Substitutions in an Antibody Fv Against a Litoreibacter Monooxygenase

The target was an antibiotic biosynthesis monooxygenase from Litoreibacter.

Target sequence: MTINTGPQVAEIVTFTLKDGTDQSAFLATLRATQSWVDGMPGFLGRQVTRGADGRWTDNILWANAACAKAAQDSFGRQTFAPDMGEALNHETLEMRHETVFMAAP

Starting Fv, with the heavy and light chains each numbered sequentially: VH: EVQLVQSGAEVKKPGESLKISCKGSGYTFTDYYIGWVRQMPGKGLEWMGDIYPGNSETYYSEKFKVQVTISADKSISTAYLQWSSLKASDTAMYYCARDYLGSSMNLAYWGQGTLVTVSS VL: DIVMTQTPLSLSVTPGQPASISCRSSQSLHDLAGKSQLHWYLQKPGQSPQLLIYEASNRAEGVPDRFSGSGSGTDFTLKISRVEAEDVGVYYCMQGVYAPGTFGQGTKVEIK

The predicted pose of the binder on its target:
Amino acid sequence: MTINTGPQVAEIVTFTLKDGTDQSAFLATLRATQSWVDGMPGFLGRQVTRGADGRWTDNILWANAACAKAAQDSFGRQTFAPDMGEALNHETLEMRHETVFMAAP
Amino acid sequence: EVQLVQSGAEVKKPGESLKISCKGSGYTFTDYYIGWVRQMPGKGLEWMGDIYPGNSETYYSEKFKVQVTISADKSISTAYLQWSSLKASDTAMYYCARDYLGSSMNLAYWGQGTLVTVSS
Amino acid sequence: DIVMTQTPLSLSVTPGQPASISCRSSQSLHDLAGKSQLHWYLQKPGQSPQLLIYEASNRAEGVPDRFSGSGSGTDFTLKISRVEAEDVGVYYCMQGVYAPGTFGQGTKVEIK
Repeated sequence: MTINTGPQVAEIVTFTLKDGTDQSAFLATLRATQSWVDGMPGFLGRQVTRGADGRWTDNILWANAACAKAAQDSFGRQTFAPDMGEALNHETLEMRHETVFMAAP
Repeated sequence: EVQLVQSGAEVKKPGESLKISCKGSGYTFTDYYIGWVRQMPGKGLEWMGDIYPGNSETYYSEKFKVQVTISADKSISTAYLQWSSLKASDTAMYYCARDYLGSSMNLAYWGQGTLVTVSS
Repeated sequence: DIVMTQTPLSLSVTPGQPASISCRSSQSLHDLAGKSQLHWYLQKPGQSPQLLIYEASNRAEGVPDRFSGSGSGTDFTLKISRVEAEDVGVYYCMQGVYAPGTFGQGTKVEIK
């Protein structure tokens, strides 16, 4: 067991979907993003959750800030990106990067 | 100082191949996307695609993806735009461009352009 | 592809007068980092395009403060507070939020 106290970065994106968005289509788009992110250098793990209030959280763990930045730069070039952008309610969209102080399996 | 220097003007016939170049200097070539932009005579700007020389990942606009090849040789800090078989409709000015702070496609640095003329 | 629509397509301005160019997108240009990836370029006659404004409102280095950008979401504006002779050319907006990057049709600015 290894406690990771290094300079890993959590990328945390929260949002709601636009009214009338087909959730099964959104989940298909989300699965396409997983295929892409699996190939990104420094990808360590991901959880996508939805609260009872309809707020989604996409939390991605990166080996360091540079890896997170490279992934952010790559995202807009991916063919699924317009579909993702169309599905999200941009008034509720927020993203932050936070230093990981502790992570456990 | 960031500079992008492109190869010189080309006059070609339909069916010929062509590879034009864009040499970057004044920055770490492998750290930034290099994009290509077409401007047909008297027309606006069209983003064609780009490459990240660090890993050679490329993106092509759907309009161009079977028509051109984008590549890079990081050992000489040079990106390329290539046609296997030119058409008269490929007559245009072609620019390479690099972004300001990475890959937000805010193309801050532009080459001088390469005029490609394709006529029979 | 995101469609970018500029208005007007042509503008004739008396020196020293203000100018305003509108750019509208077919979808939001707000990226996951909370930035509007809308950029403005000027292509002077015979020259390569040059970046004027990035991320809707930030002036590129060396750009005079008479140029300003504003807007968010799908509606954006470039303003020139006092047009000068060196400001002639074609102005383009461009979205960089999703590939393929797309440009507006251009606005030709001329001096009267």

All structures and effects on binding are computed predictions, not measurements, and may be mistaken.

1. The first mutant, light Val97→Ser in CDR-L3, was disfavored by the calculation. Both side chains only grazed target Gly76, and a new contact between light Gln27 and target Glu86 did not account for the decline. Valine may have helped to support the loop in a way that the smaller, polar serine could not. The starting design remained the incumbent, the best design so far.

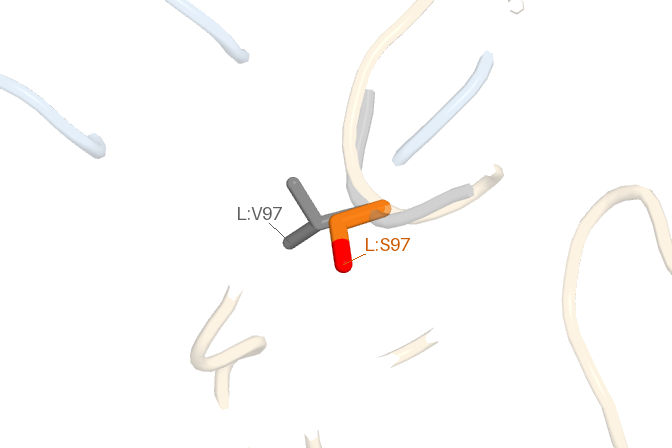
Light Val97→Ser, with the old side chain in gray and the new one in orange; target residues, blue in the close-ups, are too distant to appear here. Each close-up shows one of several predicted models, with close polar atoms joined by dashes; the text follows the consensus of the predictions, so the two can differ.

2. Heavy Ser103→Gly, in CDR-H3, was predicted to strengthen binding. The serine had made only marginal contact with target Asp73, whereas the glycine formed a hydrogen bond from its backbone to target Arg77. Glycine can adopt backbone angles that strain other residues, which probably let the loop turn toward the arginine. This mutant became the incumbent.

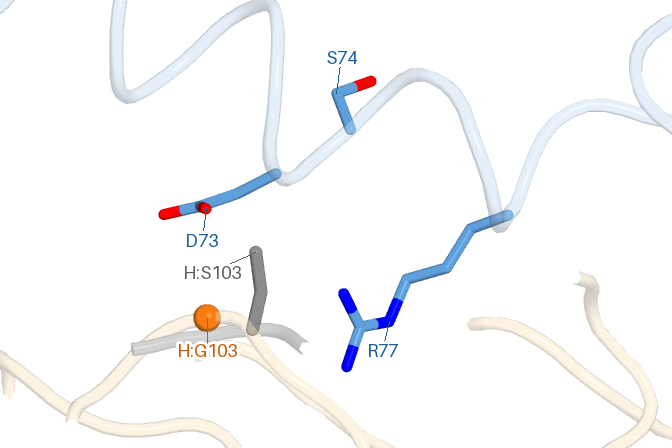
Heavy Ser103→Gly, with target Asp73, Ser74 and Arg77.

3. With heavy Met105→Trp, also in CDR-H3, the modelled interface deteriorated. Methionine had just brushed target Arg77, while tryptophan lay against both Gly76 and Arg77 of the target. The added contact brought no net benefit, perhaps because a rigid, bulky ring was harder to accommodate than a flexible chain. Methionine was kept.

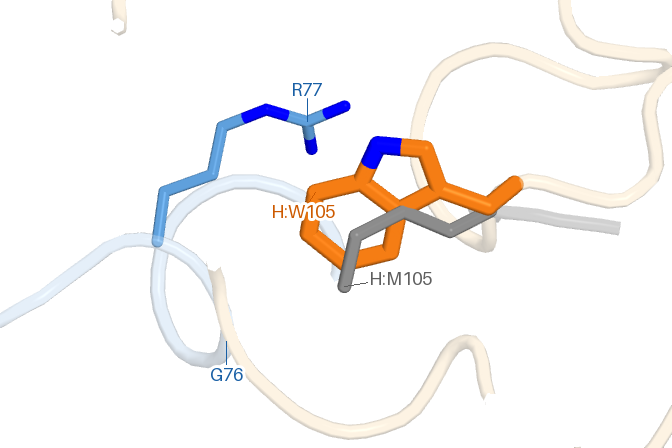
Heavy Met105→Trp beside target Gly76 and Arg77.

4. The calculation strongly disfavored heavy Tyr59→Arg in CDR-H2. In the incumbent, the tyrosine rested against target Arg77, a pairing that suits an aromatic ring and a flat, positively charged group. The mutant could not be placed reliably on the target, so its contacts were unknown. Repulsion between the two arginines was a plausible cause, and the substitution was discarded.

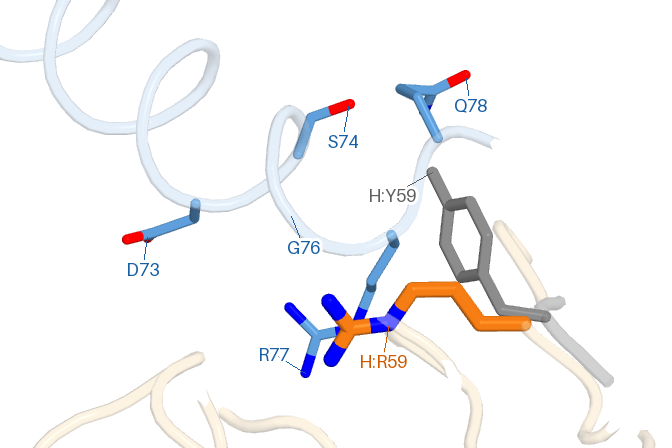
Heavy Tyr59→Arg laid onto the earlier design's pose, with target Asp73, Ser74, Gly76, Arg77 and Gln78.

5. The modelled interface improved with heavy Ser104→Gly in CDR-H3. A glancing contact between the serine and target Arg77 gave way to a hydrogen bond from the glycine backbone to that residue. Adjacent glycines presumably allowed the main chain to fit more closely around the arginine. The new incumbent carried both heavy Gly103 and Gly104.

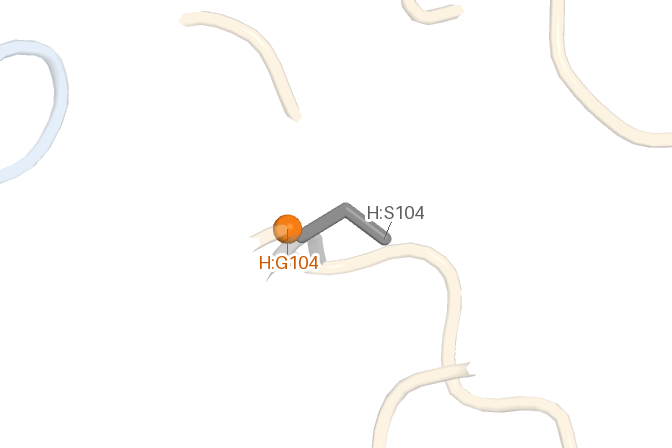
Heavy Ser104→Gly, with no target residue near enough to be drawn.

6. Light Leu32→Tyr, in CDR-L1, was predicted to weaken binding. Leucine had sat against target Phe75 and Leu93. Tyrosine reached target Val13, Phe15, Phe75, Met84 and Leu88 and hydrogen-bonded to target Asp58, while heavy Glu57 gained a hydrogen bond to target Gln78. However, heavy Tyr59 lost its packing against target Arg77, and light Gln27 lost both a hydrogen bond to the backbone of target Pro82 and its packing with target Glu86. Fitting the tyrosine may have shifted the Fv at the expense of these other sites. Leucine stayed.

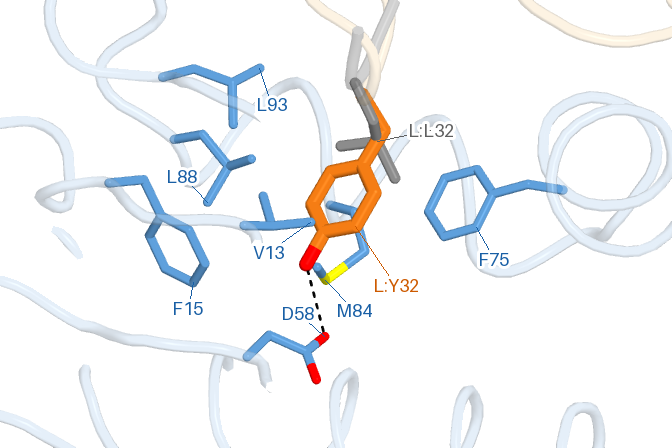
Light Leu32→Tyr among target Val13, Phe15, Asp58, Phe75, Met84, Leu88 and Leu93.

7. The CDR-L1 substitution light Asp31→Asn was predicted to be harmful. Aspartate lay at the fringe of target Leu93, and asparagine made similarly faint contact with target Gln72 and Leu93, so the contacts offered little explanation. Because the two side chains are nearly the same size, the negative charge may have mattered, either to the shape of the loop or over a longer range. The incumbent was unchanged.

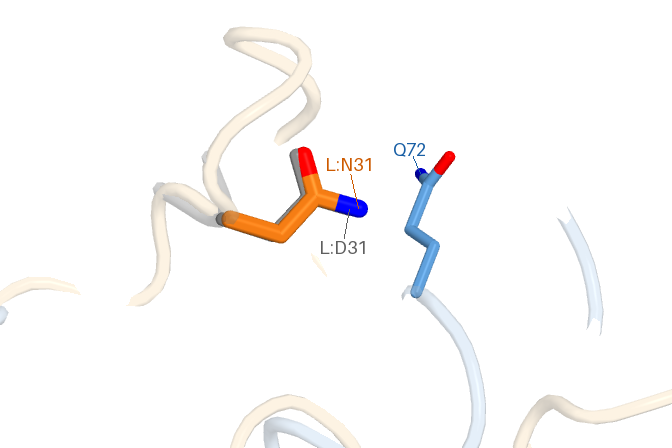
Light Asp31→Asn near target Gln72.

8. A double mutant, heavy Leu101→Glu in CDR-H3 with light Ala33→Gly in CDR-L1, left predicted binding about the same. The glutamate made a backbone hydrogen bond to target Lys69, which the leucine had scarcely reached. Light residue 33 skimmed target Gln72 and Met95 with or without its methyl group. Both positions appeared tolerant, although opposing effects could have cancelled. Neither substitution was carried forward.

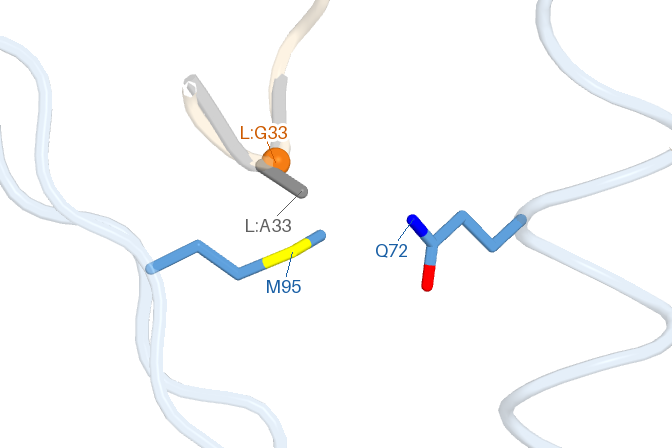
Light Ala33→Gly, with target Gln72 and Met95.

9. Light Val97→Ile and light Tyr98→Phe, made together in CDR-L3, were disfavored by the calculation. Isoleucine, like valine, hardly met target Gly76. Phenylalanine preserved the tyrosine's contacts with target Ala81 and Pro82 and also lay against target Gly76. In neighboring CDR-L1, however, packing was lost between light His30 and target His90 and between light Leu32 and target Phe75. The cost may have arisen there, but it could not be assigned to either substitution alone. Both were dropped.

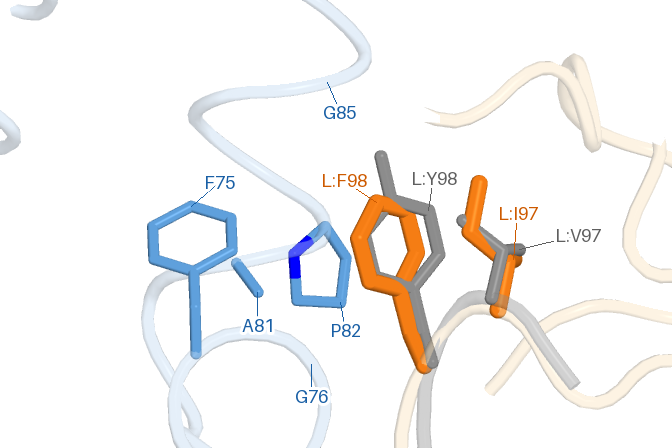
Light Val97→Ile and Tyr98→Phe, with target Phe75, Gly76, Ala81, Pro82 and Gly85.

10. Heavy Gly103→Lys was predicted to weaken binding. The lysine made only passing contact with target Asp73 and Arg77, and the backbone hydrogen bonds to that arginine disappeared at both heavy 103 and heavy 104. Light Gln27 also lost its hydrogen bond and packing with target Glu86. As with serine, a side chain here seemed to keep CDR-H3 from its most useful conformation, so glycine was retained.

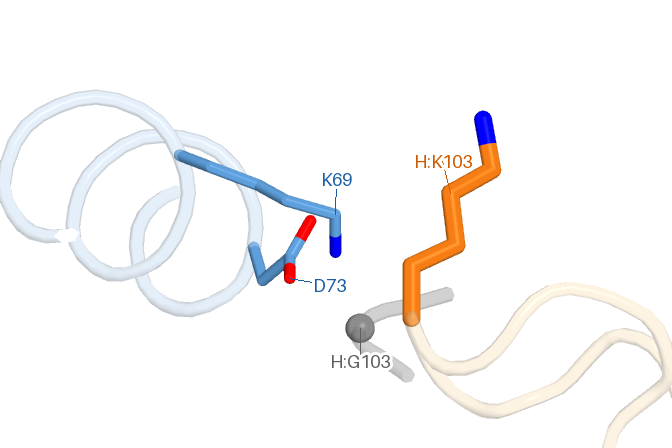
Heavy Gly103→Lys beside target Lys69 and Asp73.

11. The combination of heavy Leu101→Gln and light Leu32→Phe was predicted to be harmless, but no improvement. Glutamine had no lasting contact with the target, where leucine had grazed target Lys69. Phenylalanine kept target Phe75 and exchanged target Leu93 for Met84 and Leu88, while light Gln27 lost its hydrogen bond to target Glu86. This hydrophobic patch seemed to accept phenylalanine more readily than tyrosine, although the accompanying heavy substitution clouded the comparison. The incumbent stood.

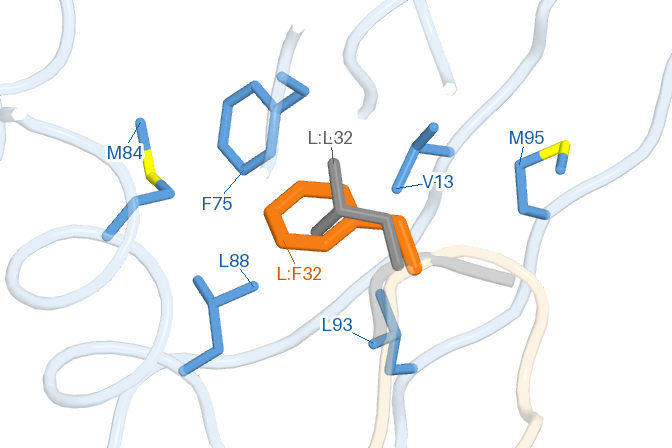
Light Leu32→Phe among target Val13, Phe75, Met84, Leu88, Leu93 and Met95.

12. Heavy Tyr52→Asn in CDR-H2, paired with heavy Ala108→Gly in CDR-H3, was favored by the calculation. Neither position held a persistent contact with the target before or after. Elsewhere, heavy Tyr59 gained a hydrogen bond to target Ser74, and heavy Met105 settled against target Arg77. The effect was probably indirect, with smaller residues giving the loops room to adjust, and the contributions of the two could not be separated. Both passed into the new incumbent.

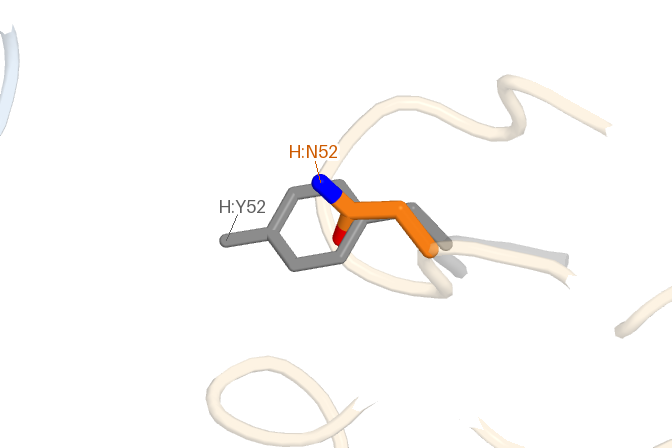
Heavy Tyr52→Asn, with no target residue close enough to be shown.

13. The modelled interface deteriorated sharply with light Asp31→Trp. Aspartate had been only in slight contact with target Leu93, whereas tryptophan pressed against target Phe75 and Leu88, and light Leu32 gained contact with target Met95. In exchange, light His30 lost a hydrogen bond to target His90, heavy Tyr59 lost its bond to target Ser74, and heavy Met105 came away from target Arg77. The large ring probably disturbed the fit of both chains, in addition to removing the charge as asparagine had. Aspartate was kept.

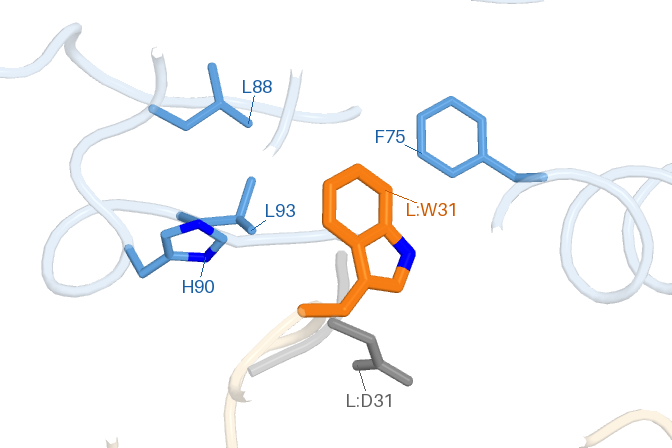
Light Asp31→Trp, with target Phe75, Leu88, His90 and Leu93.

14. Heavy Gly104→Met was predicted to be harmful. The methionine found no stable partner on the target, the backbone hydrogen bond to target Arg77 was lost, and neighboring heavy Met105 no longer lay against that arginine. Taken with the earlier serine, this suggested that the position contributed through its main chain and needed the freedom of glycine. The mutant was set aside.

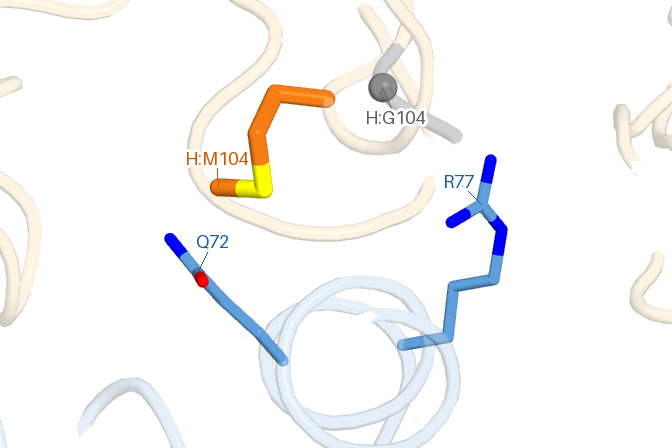
Heavy Gly104→Met near target Gln72 and Arg77.

15. Light Ala99→Thr, in CDR-L3, made little difference to predicted binding. Threonine, like alanine, formed a main-chain hydrogen bond with the backbone of target Gly76 and rested against target Arg77. A bond between backbones does not require a particular side chain, which probably explained why a modest increase in size was tolerated. The incumbent kept its alanine.

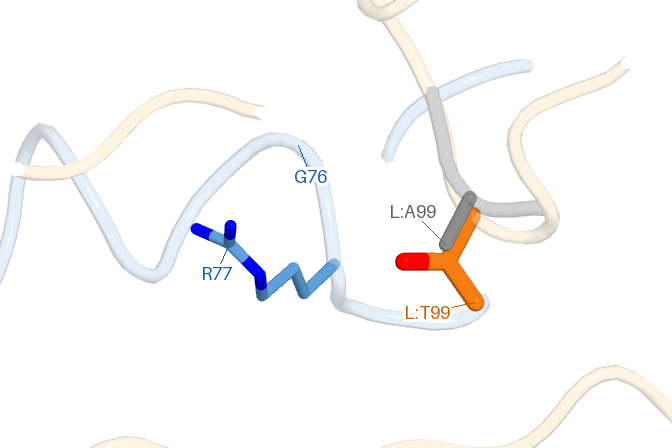
Light Ala99→Thr beside target Gly76 and Arg77.

16. Light Tyr98→Gly was predicted to weaken binding greatly. The tyrosine had covered Ala81 and Pro82 on a target helix, whereas glycine made only tenuous contact with these and with target Gly76 and Gln78. Light Ala99 lost its backbone bond to target Gly76, and heavy Gly103 switched its bond from target Arg77 to Asp73, which heavy Tyr33 now also contacted. Light Leu32 moved from target Leu93 to Met84. Such widespread changes suggested that the ring helped hold the whole Fv in register, and tyrosine was retained.

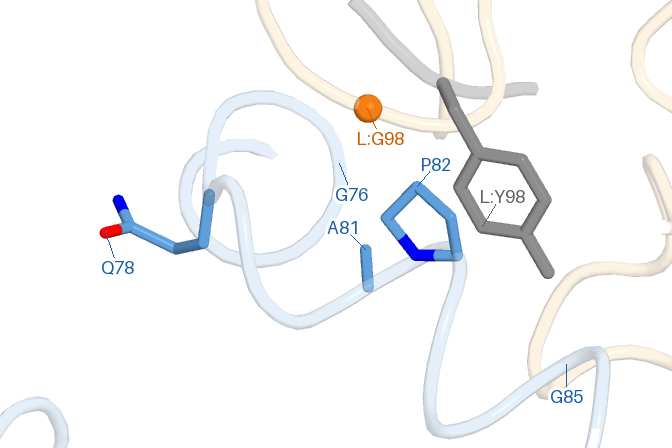
Light Tyr98→Gly, with target Gly76, Gln78, Ala81, Pro82 and Gly85.

17. Heavy Asp50→Asn, in CDR-H2, was strongly disfavored by the calculation. The aspartate had lain against target Arg77 and formed a salt bridge with it. No dependable model of the mutant complex emerged, so new contacts could not be read. Since asparagine preserves the size of aspartate but not its charge, loss of the salt bridge was the likeliest cause. The incumbent remained in place.

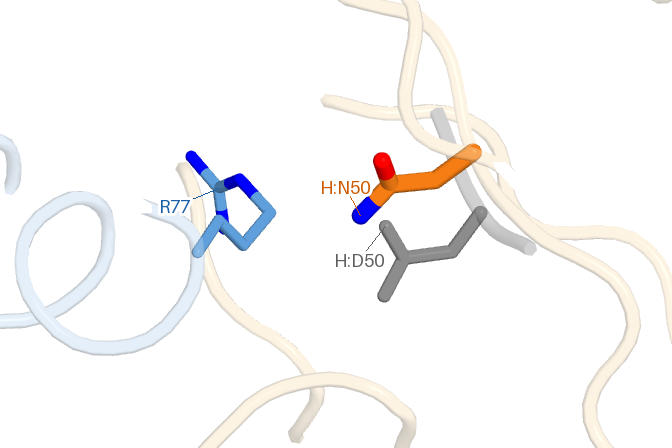
Heavy Asp50→Asn beside target Arg77.

18. With heavy Met105→Tyr, the modelled interface deteriorated. Both side chains lay against target Arg77, but in the mutant heavy Tyr59 lost its hydrogen bond to target Ser74. As with tryptophan, a stiff aromatic ring seemed to fit beside the arginine less well than methionine, which was kept.

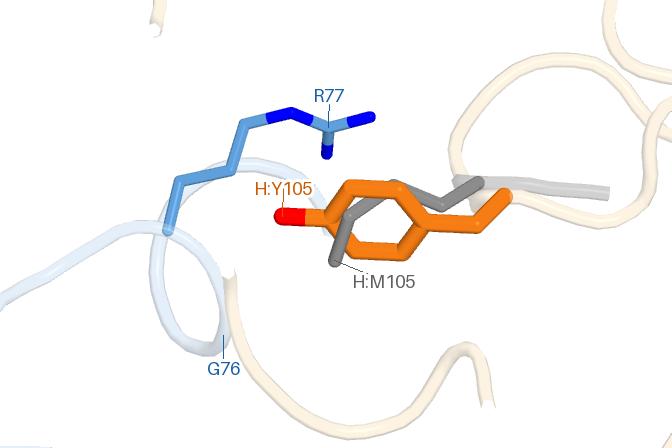
Heavy Met105→Tyr, with target Gly76 and Arg77.

The best design overall was mutant 12, which carried heavy Tyr52→Asn, Ser103→Gly, Ser104→Gly and Ala108→Gly with an unchanged light chain. The calculation favored it over the starting design by a wide margin, although its interface was predicted with only moderate confidence.

Final Fv sequence: VH: EVQLVQSGAEVKKPGESLKISCKGSGYTFTDYYIGWVRQMPGKGLEWMGDINPGNSETYYSEKFKVQVTISADKSISTAYLQWSSLKASDTAMYYCARDYLGGGMNLGYWGQGTLVTVSS VL: DIVMTQTPLSLSVTPGQPASISCRSSQSLHDLAGKSQLHWYLQKPGQSPQLLIYEASNRAEGVPDRFSGSGSGTDFTLKISRVEAEDVGVYYCMQGVYAPGTFGQGTKVEIK

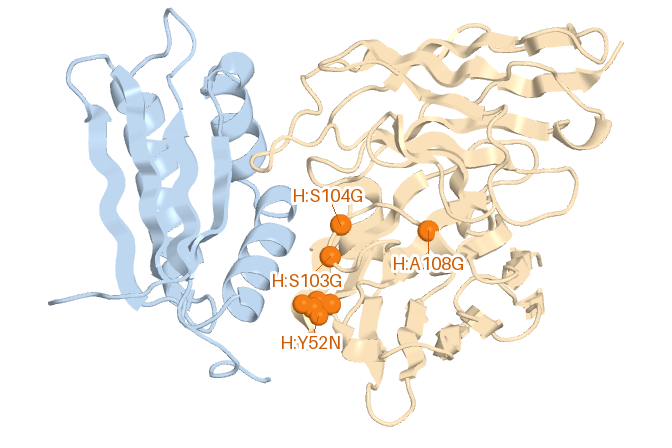
The whole final complex, with the target in pale blue, the Fv in pale orange and the side chains that differ from the start as orange spheres.

Above all, the predictions favored a binder that enclosed target Arg77. This called for a negative charge at heavy 50, tyrosine at heavy 59, flexible methionine at heavy 105, and glycines at heavy 103 and 104 to present backbone hydrogen bonds. Heavy Tyr33 also lined the site but was never varied. Smaller residues at heavy 52 and 108 were favored as a pair, apparently by indirect means.

On the light chain, the calculation favored an aromatic ring at 98 over target Ala81 and Pro82, and a small residue at 99, alanine or threonine, bonded to the backbone of target Gly76. A nonpolar side chain at light 32, leucine or possibly phenylalanine, suited the patch around target Phe75. Light Gln27 and His30, both untested, supplied hydrogen bonds to target Glu86 and His90 respectively, and light Asp31 and Val97 were best retained despite scant contact. The predictions argued against neutralizing heavy Asp50, placing a positive charge at heavy 59, adding side chains at heavy 103 or 104, or stripping the ring from light 98. They also disfavored aromatic bulk at heavy 105 or light 31 and tyrosine at light 32, even where these added local contact.